# Fitting a minibinder to a bacterial phosphoesterase

This site on a bacterial phosphoesterase mixes arginines, carboxylates and histidines with exposed aromatic rings. A binder must cover the greasy patches while compensating polar groups for the water they lose. Structures and changes in binding here are all computed, and none is measured.

Target sequence: MLNSRQQLSMFVPVQAAIELEQVRRIVDPVQSSLIPAHITLCREDELGDLPAIRSRLQSLHLPAISLSFAPAEIFYEHGLIMHCVAGEDAFLHLREFVLDSKDIRAQRPHLTLAHSRNPKAPNNSLEVAASLPTPLQLVFPSICLIEQSSNHPWRVLETYEFSDGA

Starting binder: MKLLPEEQKLLDKFIKKLKKEFPDYKVKLDVEGNKATYSVRAEAILEEGGKTKTVNLEALLDDLEAGQKFDEDAEIEKIKKR

Every replacement is made in the binder, on the best design so far.

## The second helix and its neighbours

The first mutant, p.Leu61Phe, changes a leucine that grazes the target's Arg117. Should the binder carry it, predicted affinity falls. No reliable pose emerges; the ring may be too bulky here.

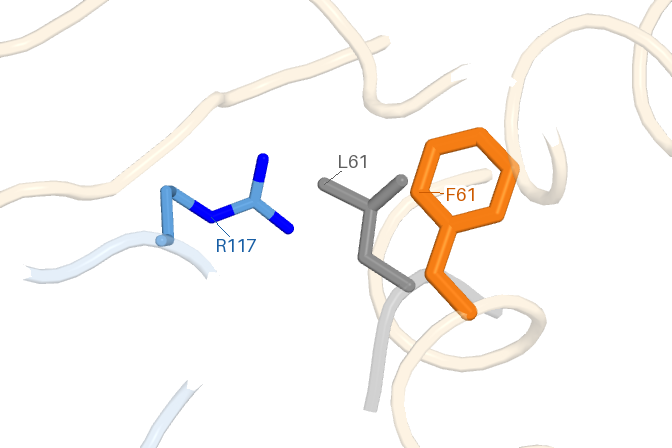
p.Leu61Phe beside target Arg117, with the old side chain gray, the new one orange and target residues blue. Throughout, dashed lines are the polar contacts of just the one model drawn; the discussion ignores those that don't recur across predictions.

Binder Arg41, in strand 2, rests against the target's Leu2. The mutant bearing p.Arg41Tyr is predicted to engage less tightly than the best design so far. Its placement is uncertain, but a rigid ring may suit the target's N-terminus less than a flexible chain.

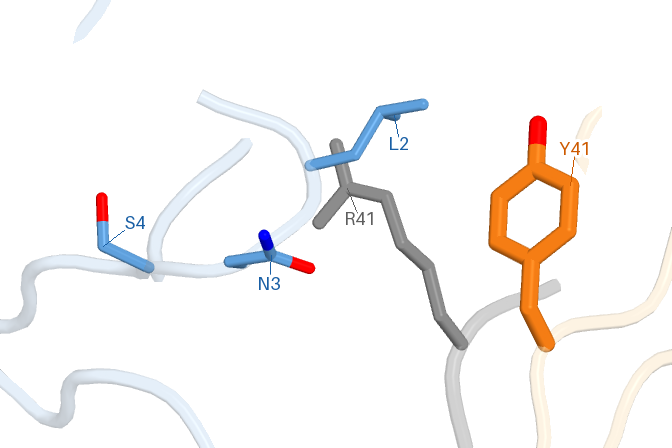
p.Arg41Tyr near target Leu2, Asn3 and Ser4.

Next, p.Asn56Ser shortens a residue lying against the target's Asp45. The comparison returns about equivalent predicted binding. Serine only brushes Asp45, suggesting that this contact contributes little. Asparagine stays.

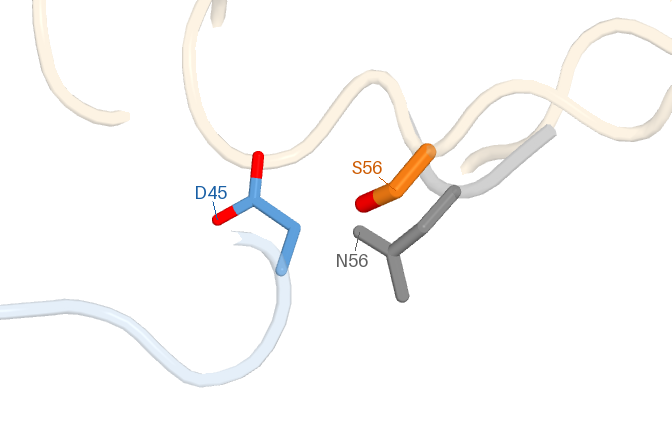
p.Asn56Ser beside target Asp45.

The replacement p.Asp63Trp removes a carboxylate paired with the target's Arg105. Checked computationally, it looks like a downgrade. The model cannot place this mutant confidently; lost charge and added bulk are both plausible causes.

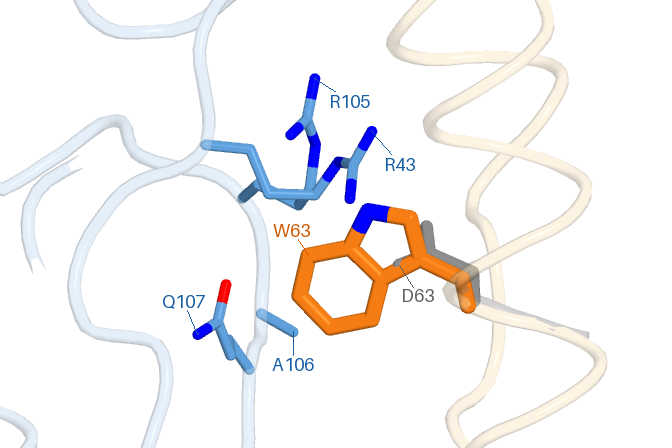
p.Asp63Trp near target Arg43, Arg105, Ala106 and Gln107.

One mutant combines p.Glu6Pro and p.Asp62Glu. Binder Glu6 touches the target's Tyr76, while Asp62 forms a salt bridge with its Arg43. The pair is expected to surpass the best design so far, and both are carried forward.

Pro6 still meets Tyr76, and the longer Glu62 keeps its bridge while reaching target His110. Binder Glu58, Leu64 and Glu65 also gain contacts with target Arg43, Phe75 and Ile81, respectively. Proline suits a helix's first turn, and extra reach may help the carboxylate, but their contributions cannot be separated.

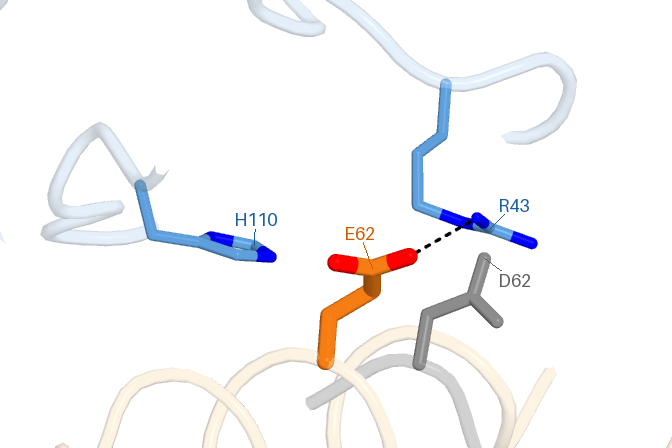
p.Asp62Glu with target Arg43 and His110.

## Strand 2 and the hydrophobic contacts

Binder Val40 leans on the target's Arg117. On this prediction, p.Val40Ala makes binding much weaker. No dependable pose remains. Arginine has a hydrocarbon stem, which alanine is probably too small to cover.

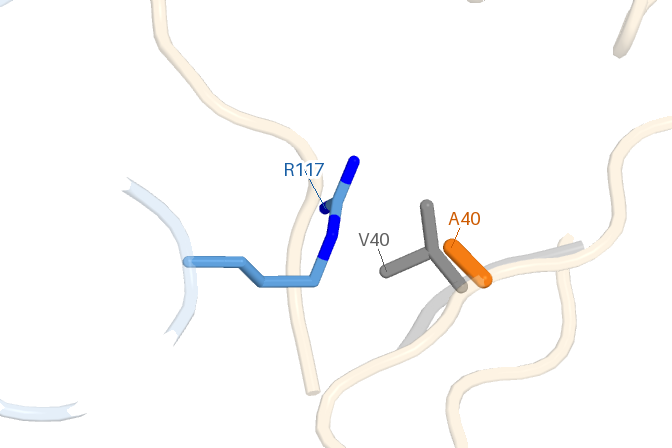
p.Val40Ala beside target Arg117.

Binder Tyr38 nestles against the target's Val30, Asn118 and Pro119. Should it undergo p.Tyr38Val, predicted affinity drops sharply. The pose becomes unreliable, perhaps because a short, branched side chain cannot span this patch.

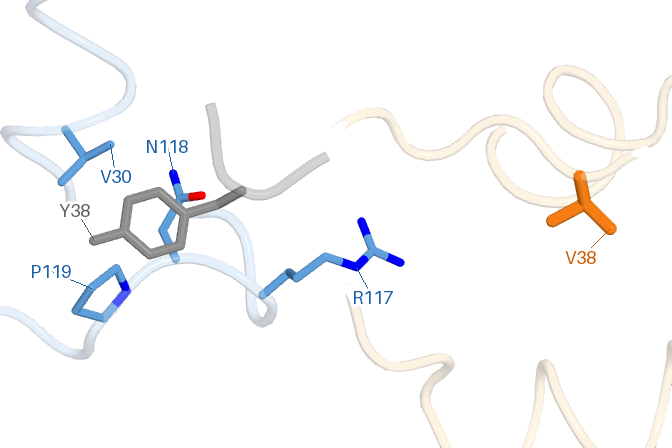
p.Tyr38Val, laid onto the earlier design's pose, near target Val30, Arg117, Asn118 and Pro119.

The replacement p.Tyr38Met puts a flexible chain at the same patch. This mutant is predicted to bind less tightly, with a smaller penalty than valine's. It too lacks a trustworthy pose. Together they suggest that length helps, but a broad ring fits better. Tyrosine stays.

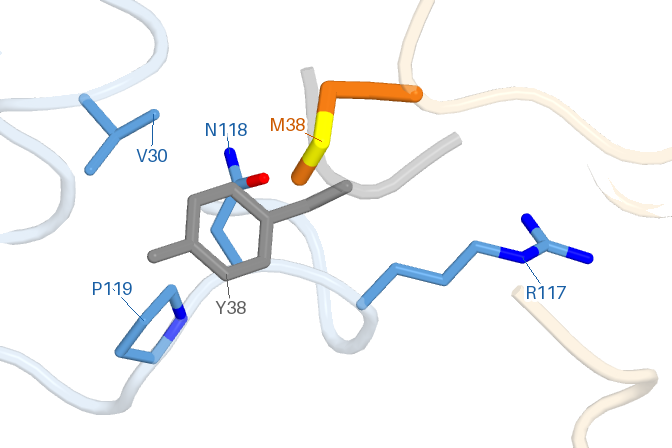
p.Tyr38Met near target Val30, Arg117, Asn118 and Pro119.

With p.Leu64Ile, a residue touching the target's Phe75 changes shape but not size. The computed verdict is worse binding. Isoleucine still meets Phe75, and binder Tyr38 gains target Arg117, but the binder's Glu58 and Glu65 lose their contacts with Arg43 and Ile81. The new shape may shift the helix.

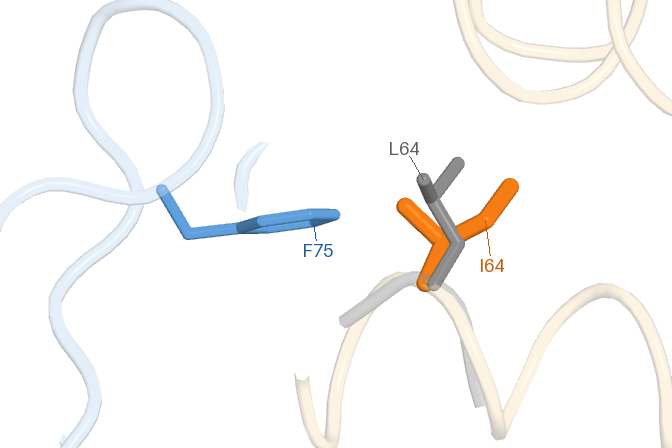
p.Leu64Ile beside target Phe75.

## The Asp103–Arg108 loop and Phe75

Binder Lys78, in helix 3, scarcely reaches the target's Asp103. In the model, p.Lys78Arg looks like an upgrade, and it is kept. Arginine bridges to Asp103 and lies against target Arg105. Binder Lys81 also pairs with Asp103, while Gln68 loses target Gln107. The longer, forked side chain probably reaches the carboxylate more easily.

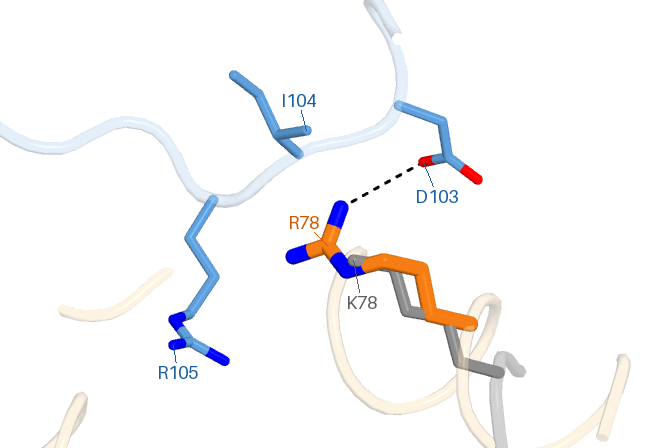
p.Lys78Arg with target Asp103, Ile104 and Arg105.

Binder Gln68 touches the target's Arg108 and hydrogen-bonds to its backbone. Given p.Gln68Tyr, the mutant is expected to outperform the best design so far, and takes its place.

Tyrosine gives up that bond but stays against Arg108, where a ring may offer better packing. Elsewhere, binder Arg41 bonds to the backbone of target Leu2, Glu43 meets target Met1, and Glu58 pairs with target Arg5, so the benefit may not be wholly local.

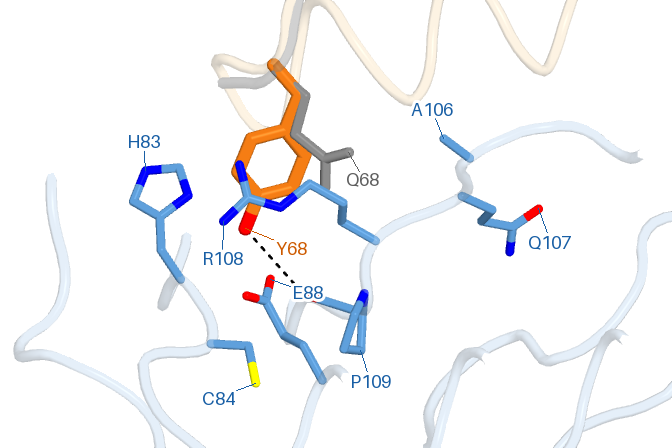
p.Gln68Tyr near target His83, Cys84, Glu88 and Ala106 through Pro109.

The replacement p.Leu64Val shrinks the residue against the target's Phe75. On this prediction binding strengthens, and valine is retained. It only skims target Phe75 and Tyr76, while binder Ala66 loses a backbone hydrogen bond to target His83 and Arg78 loses target Ile104.

These contacts do not explain the gain. Isoleucine shares valine's branching, so smaller size is the likelier cause, although the two are tested in different backgrounds.

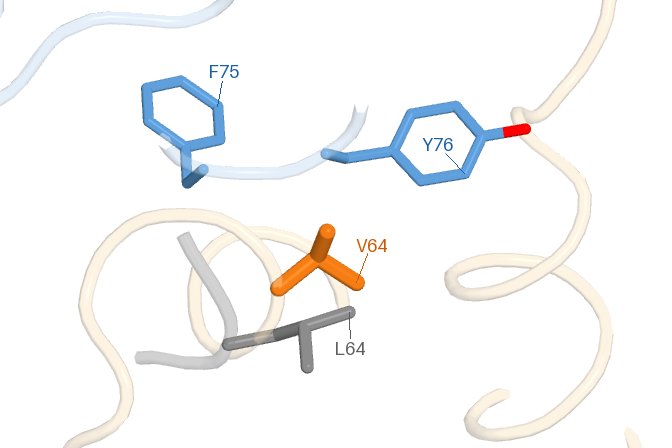
p.Leu64Val beside target Phe75 and Tyr76.

## Supporting positions and the histidine-rich patch

Binder Val31, in strand 1, has no lasting target contact. Should it become polar through p.Val31Thr, predicted affinity declines. Threonine likewise makes no steady contact, although binder Tyr38 gains a backbone hydrogen bond to target Arg117. The cost may lie within the binder's fold.

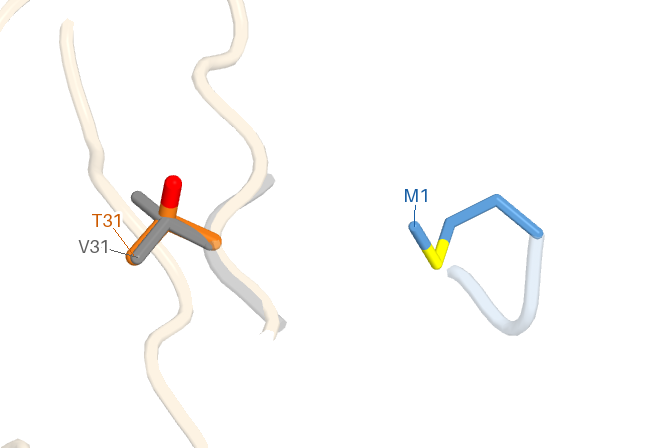
p.Val31Thr with target Met1.

Binder Glu65 lies against the target's Phe75 and Thr112, hydrogen-bonding to Thr112 and His110. The mutant bearing p.Glu65Asp is predicted to engage less tightly. Aspartate pairs with target Arg117 instead, and binder Tyr68 meets target His83. The shorter chain apparently cannot reach glutamate's partners.

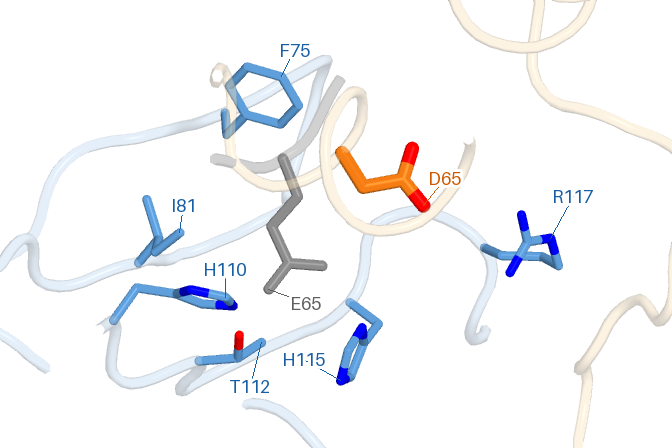
p.Glu65Asp among target Phe75, Ile81, His110, Thr112, His115 and Arg117.

Next, p.Lys2Leu removes a positive charge that skirts the target's Arg117. Predicted binding comes out about equivalent. Leucine settles against Arg117, but binder Met1 loses that contact and Glu62 leaves target His110. Gains and losses may cancel, and lysine stays.

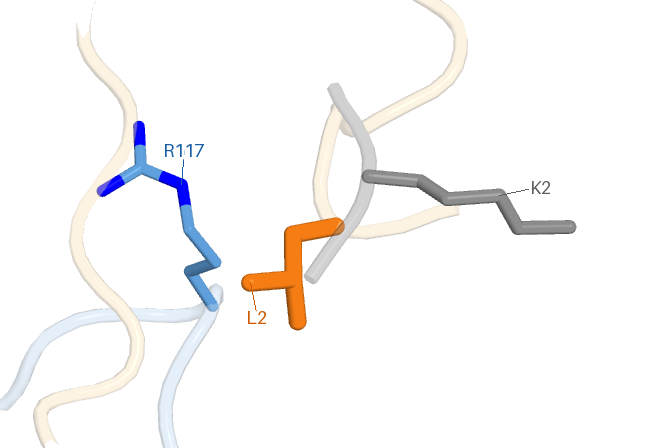
p.Lys2Leu beside target Arg117.

Another mutant joins p.Leu10Ala with p.Glu65Asp. Binder Leu10 has no steady target contact, while Glu65 meets target Phe75, His110 and Thr112. Computationally the combination looks like a wash, and neither replacement is kept.

Ala10 also makes no steady contact. Asp65 bridges to target Arg117 and now bonds to His115, while binder Tyr68 bonds to target His83 and Tyr38's backbone to Arg117. Since aspartate alone is unfavorable, Ala10 may compensate indirectly, though it is never tested by itself.

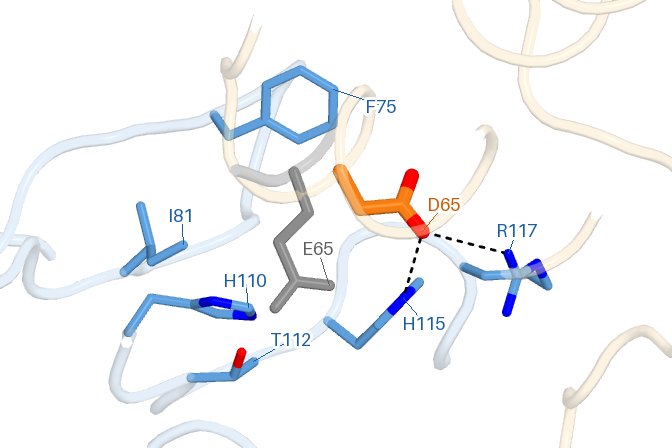
p.Glu65Asp among target Phe75, Ile81, His110, Thr112, His115 and Arg117.

## The whole interface

The best design overall carries p.Glu6Pro, p.Asp62Glu, p.Leu64Val, p.Gln68Tyr and p.Lys78Arg. It is predicted to bind far better than the start, with a confidently modelled interface.

Final binder: MKLLPPEQKLLDKFIKKLKKEFPDYKVKLDVEGNKATYSVRAEAILEEGGKTKTVNLEALLEDVEAGYKFDEDAEIERIKKR

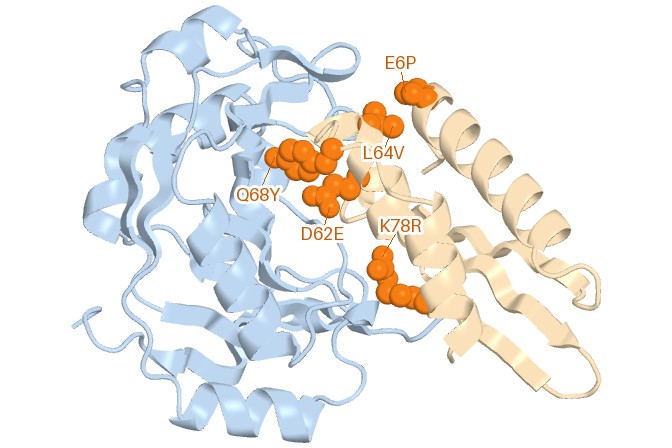
The final complex, with the target pale blue, the binder pale orange and changed side chains as orange spheres.

The predictions favor a hydrophobic anchor in binder strand 2: a broad ring at position 38 against target Val30, Asn118 and Pro119, and valine's bulk at 40 against Arg117. Tyrosine suits 68, beside target Arg108, while compact valine suits 64.

They also favor polar side chains with reach: glutamate at 65 for target His110 and Thr112, and arginine at 78 for Asp103. Glutamate at 62, meeting target Arg43 and His110, is supported only together with proline at 6, against Tyr76.

Binder positions 2 and 56 appear tolerant of the replacements tried. The predictions argue against shrinking 38 or 40, shortening 65 on its own, isoleucine at 64, threonine at 31, and the aromatic rings tried at 41, 61 and 63.